Designing a minibinder against a histidine kinase-like ATPase domain

The target was a histidine kinase-like ATPase domain-containing protein from Mucilaginibacter, possibly one domain of a longer chain.

Target sequence: MAGKRFDFLNNDETITPVLKQILEYIKSALPAKVNADNTLFKAKIIITELLTNALKHSHSKNTIIDVKITNKILTITKTNYSDPLALIAKTNASRHTVAITKDMLHTLYAKFTAKDQLQFIYEENNIDDTSSINDIIEHFGLLIITKAADIFVYTYDHHLRSNTFVVTIEY

The site was mostly helical, and the 80-residue binder met it with its second and third helices.

Starting binder: MKTVEEKRKELKELKEESKKEPPSIELLMRIRKLGLALFDAVMNGEGDVDLAVETLIFNSMYAIPLKEYLEEEEKKKKNN

Modelled complex:
Amino acid sequence: MAGKRFDFLNNDETITPVLKQILEYIKSALPAKVNADNTLFKAKIIITELLTNALKHSHSKNTIIDVKITNKILTITKTNYSDPLALIAKTNASRHTVAITKDMLHTLYAKFTAKDQLQFIYEENNIDDTSSINDIIEHFGLLIITKAADIFVYTYDHHLRSNTFVVTIEY
Amino acid sequence: MKTVEEKRKELKELKEESKKEPPSIELLMRIRKLGLALFDAVMNGEGDVDLAVETLIFNSMYAIPLKEYLEEEEKKKKNN
């Protein structure tokens, strides 16, 4: 098992250097026999969207990216300390699945798997409706991550006031 | 169907248009459409990874000033 922690200052000038550092680590830590191109592309997209999401919600100065590589599984964890996603704050905990946004071909859903814990899921559809303006701005990155990942889970810890995004890629 | 070179030119044109004030939802949707097409092509094994990533970064970075602009416009309406 391999793992490394990266600190991202929430600054647009540091996205490319941090992304490069993380991808170089993932490339070095993946088994040599694995065709890494697809995994690195997915990781590149996922980390990009996680870092730009941090800039959009820049209430904290720092974002932590943890990378763990185990047999056949790459796990990318983003942690920041701020208020929870508005979806958690506004949504009654009794709801099990809520539609968040749509693109031309897909609908993004958040499934409540426990109190303050969401799993993101997308489904294919042929509906051409555009989400609200806020959904377009806020949730497009989540849809991209969900399409690239095998598992995408969000958890909020009220004691620590921490948001944790866990992305799993099976390689 | 557009080639990678044609899509790269489209991205360059969108970046030039993004310099105009104010930021616009219409422009964001055009960047998003290009980004999705590039992403889907790579997921199907036929795309240019670097162009897809560049376009998705641009989409995300453009959304920031657009969000700020829209929030300021809402404040003006409430104060009127």

On the target, Phe41, Ile45, Ile137 and Phe140 offered hydrophobic surface, with charged residues such as Glu49, Lys56, Asp103 and Lys147 around them. All structures and binding outcomes described here were computed, not measured. Mutations always refer to the binder, and each mutant was built from and compared with the best design so far.

1. L56A/M61F reduced predicted binding. Binder Leu56 had packed against target Ile45 and Phe140, whereas alanine only grazed Ile45 and Glu49. Phenylalanine at 61 exchanged methionine's contacts with target Asp12 and Leu55 for Ile15 and Thr52. Shortening the leucine probably left hydrophobic surface uncovered, though either mutation could have contributed.

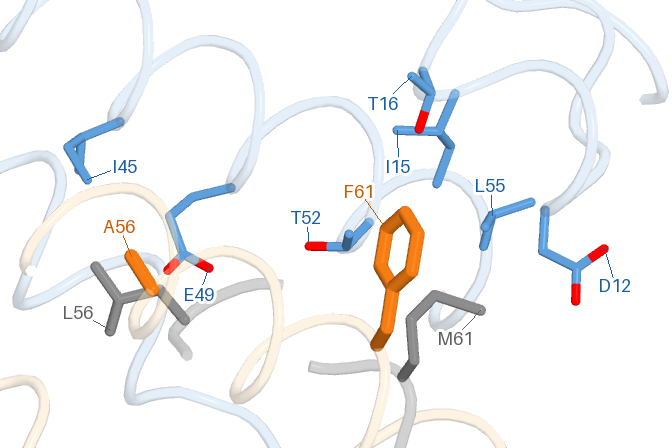
L56A and M61F near target Ile15, Ile45, Glu49 and Thr52, with old side chains in gray, new ones in orange and target residues in blue. These views use one predicted model apiece and draw its polar contacts as dashes; the text goes by what most predictions agree on, which may be fewer bonds.

2. R32Y/A63E was strongly disfavored by the calculation. Binder Arg32 had rested on target Phe140, and binder Ala63 had lain just within reach of target Lys56 and Ile137. The mutant could not be placed on the target with confidence, so there were no reliable new contacts to explain the result.

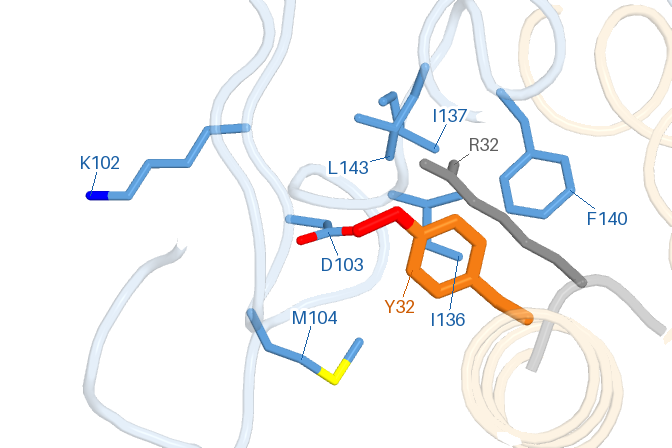
R32Y near target Asp103, Ile136 and Phe140.

3. R32Q/A63S improved predicted binding. Binder Gln32 kept arginine's contact with target Phe140 and added a hydrogen bond to the backbone of Ile136. Binder Ser63 turned alanine's marginal contact with target Lys56 into a hydrogen bond. Neutral polar groups thus found partners at both positions, a plausible source of the gain, although their shares could not be separated. Both mutations were carried forward.

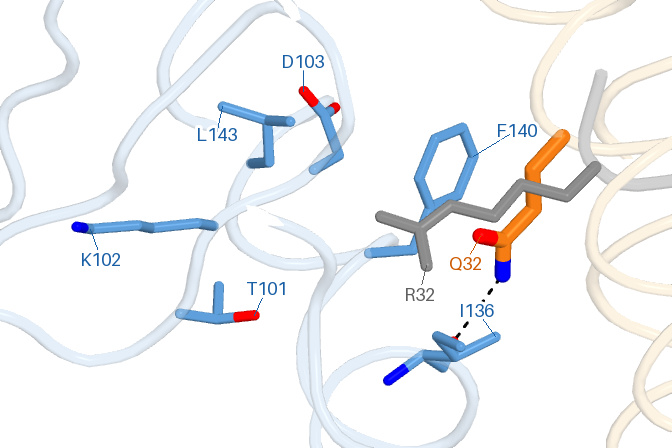
R32Q near target Asp103, Ile136 and Phe140.

4. L28F/F39W was predicted to bind much worse. Phenylalanine at 28 touched target Ile137 just as leucine had. Tryptophan at 39 stayed against target Phe41, Lys147 and Ala148 but traded Ile144 for Ile45. The salt bridge from binder Asp40 to target Lys147 disappeared, as did the packing of binder Leu56 on target Phe140, suggesting that the added bulk disturbed its neighbors.

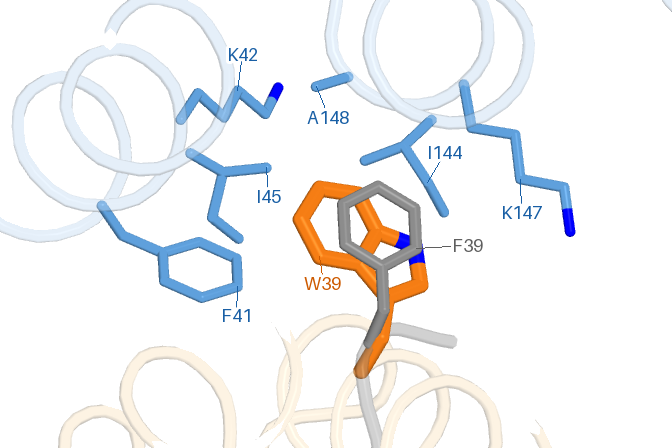
F39W among target Phe41, Ile45, Ile144, Lys147 and Ala148.

5. With M29V/L56W, the modelled interaction got weaker. Valine at 29 lost methionine's hold on target Ile136, perhaps for lack of reach. Tryptophan at 56 kept leucine's partners, target Ile45, Phe140 and Ile144, and added Glu49. However, binder Leu28, Ile57 and Asn59 lost their packing on target Ile137, Thr48 and Phe140, respectively, so a local gain came with losses elsewhere.

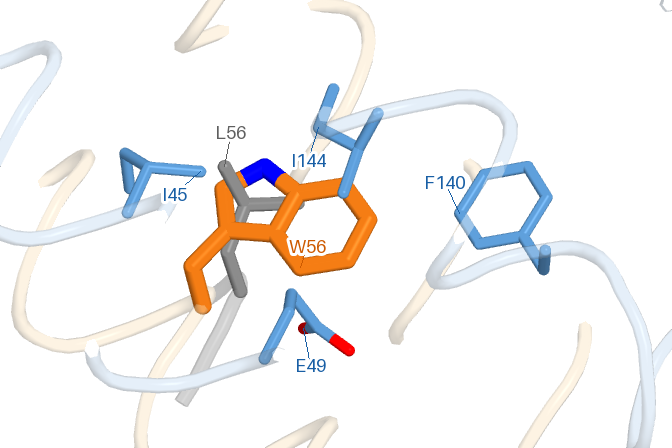
L56W beside target Ile45, Glu49, Phe140 and Ile144.

6. Q32M/M43I was predicted to bind worse. Methionine at 32 lay against target Ile136 and Phe140, but had no amide to make glutamine's hydrogen bond to the backbone. At 43, isoleucine retained target Phe41 and lost Lys42, which the longer methionine had reached. Either loss might have mattered.

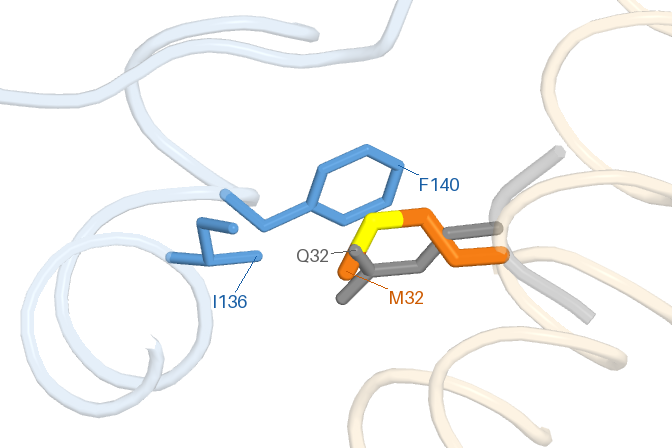
Q32M beside target Ile136 and Phe140.

7. Q32N/K33Q left predicted binding about unchanged. The shorter asparagine at 32 still packed on target Phe140 but gave up the hydrogen bond to Ile136. Glutamine at 33 brushed target Met104, where lysine had made no lasting contact. The hydrogen bond therefore seemed dispensable, unless the second mutation compensated for it. Neither mutation was kept.

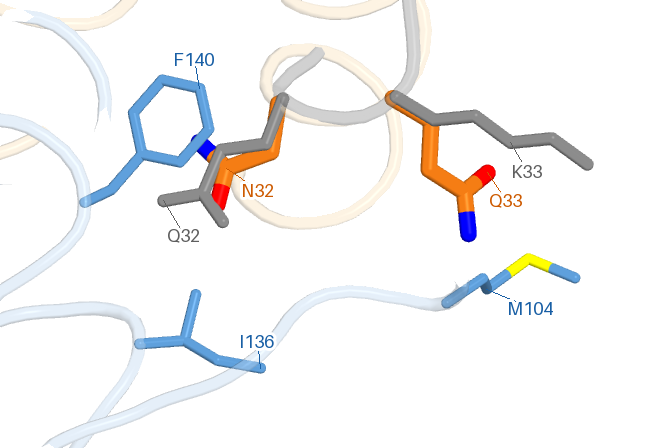
Q32N and K33Q near target Met104, Ile136 and Phe140.

8. E21N/M29R made the modelled interaction stronger. Binder Arg29 preserved methionine's packing on target Ile136 and added a salt bridge to Asp103, while binder Gln32 and Leu36 gained contact with target Met104. Arginine, a long chain with a charged tip, seemed well suited to a hydrophobic residue with an acid nearby. Loop position 21 made no stable contact before or after, though an indirect effect of removing its charge could not be excluded. This mutant became the best design so far.

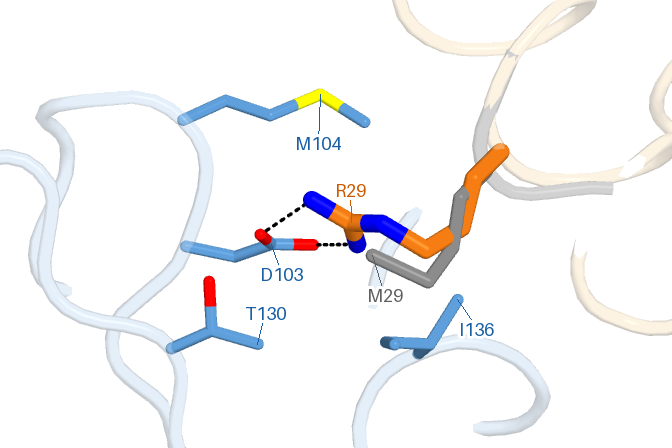
M29R near target Asp103, Met104, Thr130 and Ile136.

9. M61L/K67R was disfavored by the calculation. Binder Met61 had packed on target Ile15, whereas leucine only skimmed Asp12 and Leu55. Arginine at 67 kept the hydrogen bond to the backbone of target Lys56 and touched Ile137, but lost lysine's salt bridge to Glu138. Keeping the charge thus did not preserve the pairing. The bridge from binder Arg29 to target Asp103 also broke.

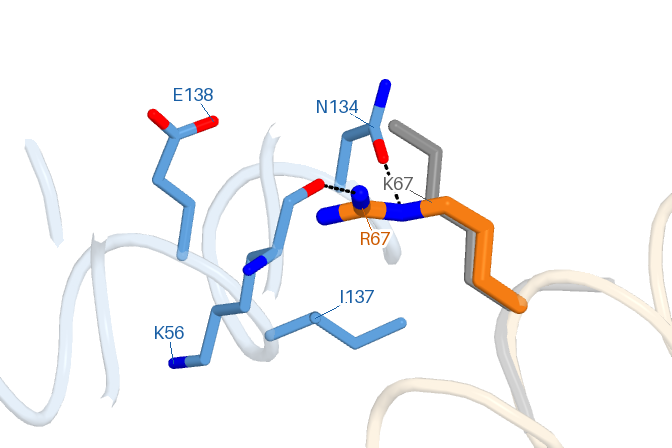
K67R near target Lys56, Ile137 and Glu138, with the old binder laid onto the new pose.

10. Predicted binding was reduced by Q32M/F39L. Methionine at 32 again lacked the hydrogen bond to target Ile136, and it also lost Met104. Leucine at 39 kept target Lys147 but exchanged Phe41 and Ala148 for Ile45 and Ile144. Binder Ala52 and Val53 lost target Phe41 as well, although binder Met43 gained it. The phenylalanine ring may have helped organize the packing around that target residue.

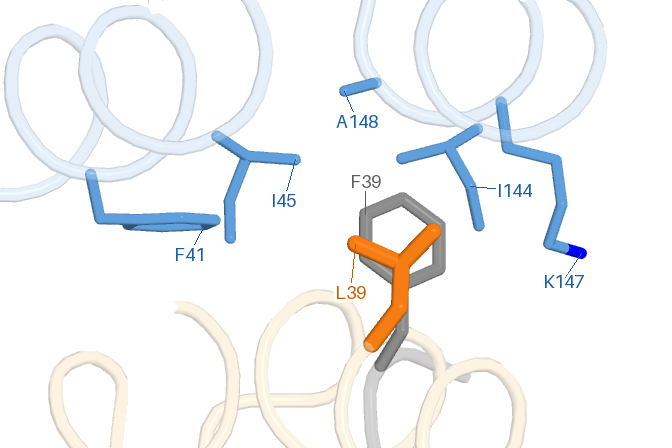
F39L among target Phe41, Ile45, Ile144, Lys147 and Ala148.

11. With L36F/M43R, the modelled interaction got much weaker. Phenylalanine at 36 kept target Phe140 but left Met104 and Lys147 for His106, Leu143 and Ile144. Arginine at 43 packed on target Phe41 in place of Lys42 and brought its positive charge close to Lys147. Repulsion there was a plausible cost, as was the loss of the salt bridge between binder Arg29 and target Asp103.

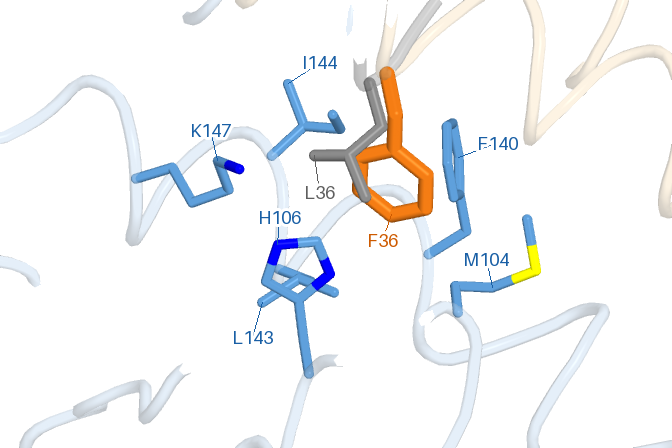
L36F near target Met104, His106, Phe140, Leu143 and Ile144.

12. I25A/Q32R was predicted to bind worse. Alanine at 25 still touched target Ile133, with less hydrophobic surface to offer than isoleucine. Arginine at 32 formed a salt bridge to target Asp129 and packed on Ile136 and Phe140, but lost glutamine's backbone hydrogen bond and its contact with Met104. Binder Arg29 meanwhile left target Asp103 for the backbone of Ser131, so the new salt bridge came with the loss of an old one.

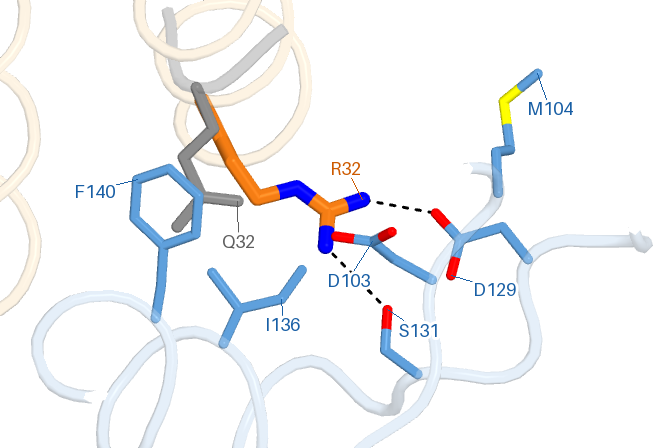
Q32R near target Asp103, Met104, Asp129, Ile136 and Phe140.

13. The calculation disfavored L28W/M61W. Tryptophan at 28 extended leucine's contact with target Ile137 to Ile136 and Phe140. Tryptophan at 61 only glanced off target Ile15, Thr16, Thr48 and Thr52, where methionine had packed on Ile15. Binder Arg29, Val53 and Leu56 lost target Ile136, Ile45 and Ile144, respectively, hinting that the large rings kept the helices from seating closely.

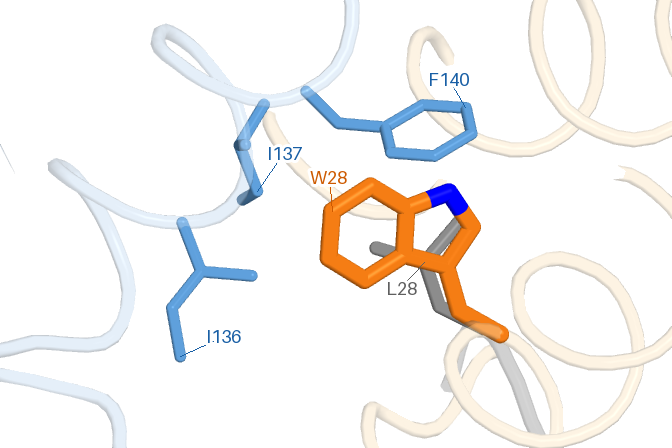
L28W beside target Ile136, Ile137 and Phe140.

14. L56Y/L66R made little difference to predicted binding. Tyrosine at 56 retained target Ile45, Phe140 and Ile144 and added Glu49. Arginine at 66 gave up leucine's packing on target Ile137 for a faint contact with Glu138. The binder shifted: its Ile25 and Leu28 gained target Ile136, while its Arg29 lost the bridge to target Asp103. Gains and losses may have offset each other, and the mutations were not kept.

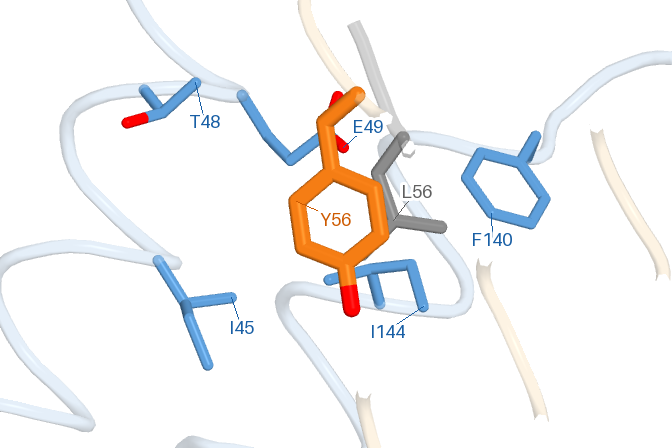
L56Y near target Ile45, Glu49, Phe140 and Ile144, with the old binder laid onto the new pose.

15. K33D/V53I weakened the modelled interaction. In the best design so far, binder Lys33 lay against target Met104, but aspartate found no lasting partner. Isoleucine at 53 kept valine's contacts with target Lys44 and Ile45 and lost Phe41. Binder Arg29 also lost its bridge to target Asp103, and binder Gln32 and Leu36 left target Met104. A new negative charge in the vicinity of that target aspartate may have been unfavorable.

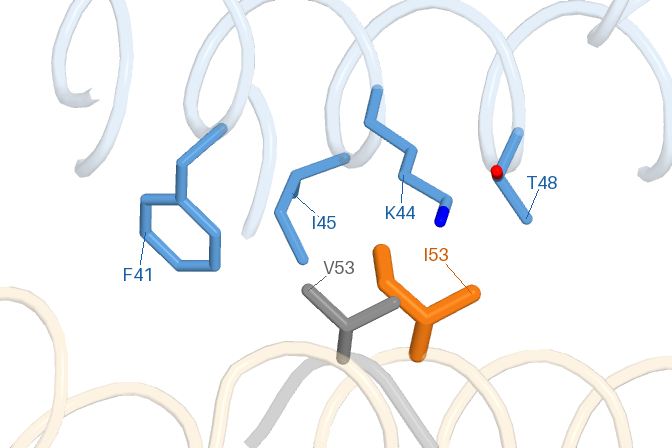
V53I near target Phe41, Lys44, Ile45 and Thr48.

16. Predicted binding was sharply reduced by L36A/I64T. Binder Leu36 had packed on target Met104, Phe140 and Lys147, whereas alanine scarcely reached Asp103 and Phe140. Binder Ile64 had covered target Thr52 and Leu55, whereas threonine only brushed Lys56. Removing hydrophobic packing from both helices at once probably accounted for the large drop.

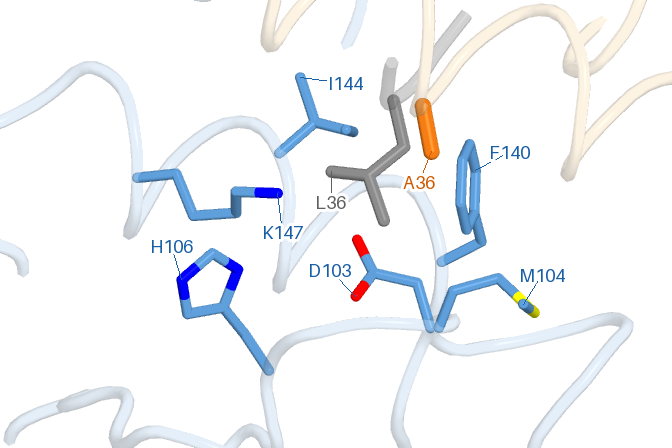
L36A near target Asp103, Met104, Phe140 and Lys147.

17. R29K/Q32R was predicted to bind far worse. Lysine at 29 made no salt bridge to target Asp103 and only grazed Ile136, so it filled neither of arginine's roles. Arginine at 32 kept the hydrogen bond to the backbone of target Ile136 and the packing on Phe140, but lost Met104, as did binder Leu36. Arginine's reach and broad charged group may have mattered at 29, though the contacts did not fully explain the size of the drop.

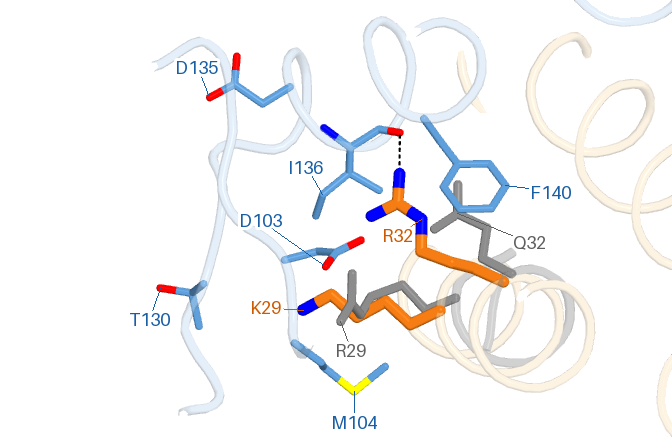
R29K and Q32R near target Asp103, Met104, Ile136 and Phe140.

18. L28M/L36H reduced predicted binding. Methionine at 28 added target Ile136 to leucine's contact with Ile137. Histidine at 36 kept target Phe140, touched His106 and hydrogen-bonded to Lys147, but left Met104. Binder Gln32 and Lys33 also lost target Met104, and binder Arg29 lost its salt bridge. The new polar contact apparently did not make up for these losses.

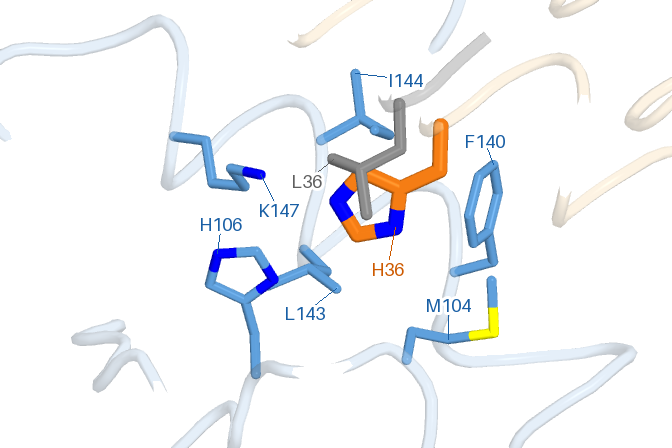
L36H near target Met104, His106, Phe140 and Lys147.

The best design overall was mutant 8, which carried E21N/M29R/R32Q/A63S. It was predicted to bind far better than the starting binder, and its interface was modelled with confidence.

Final binder: MKTVEEKRKELKELKEESKKNPPSIELLRRIQKLGLALFDAVMNGEGDVDLAVETLIFNSMYSIPLKEYLEEEEKKKKNN

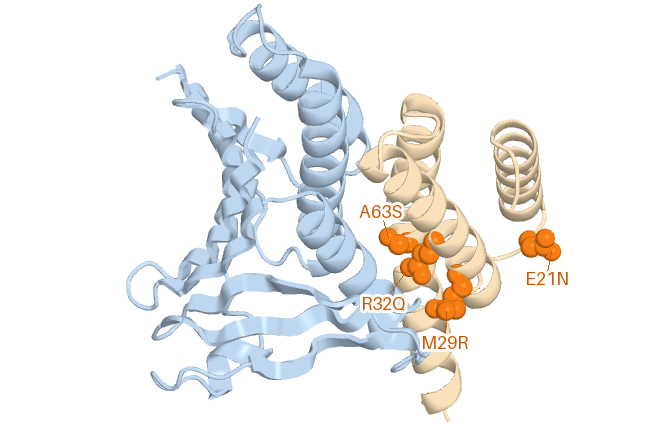
The final complex, with the target in pale blue, the binder in pale orange and the side chains that differ from the start as orange spheres.

Because mutations came in pairs, the preferences at single positions remained inferences. At the center of the interface, the predictions favored the original hydrophobic side chains: binder Leu36 against target Met104, Phe140 and Lys147; binder Phe39 and Val53 against target Phe41; and binder Leu56 against target Ile45, Phe140 and Ile144, where tyrosine also appeared tolerable. Further out, they favored keeping binder Ile25, Leu28, Met61 and Ile64 on target Ile133, Ile137, Ile15 and Leu55, respectively.

The predicted gains came with polar side chains around this core: arginine at 29 spanning target Ile136 and Asp103, a neutral amide at 32 beside target Phe140, and serine at 63 bonded to target Lys56. Binder Asp40 and Lys67 supplied complementary charges for target Lys147 and Glu138. The calculation disfavored mutants that put alanine at 36 or 56, tryptophan at 28, 39, 56 or 61, a positive charge at 43 near target Lys147, or a negative charge at 33. Overall, the predictions favored a closely fitted hydrophobic core, bordered by polar side chains able to reach their partners on the target.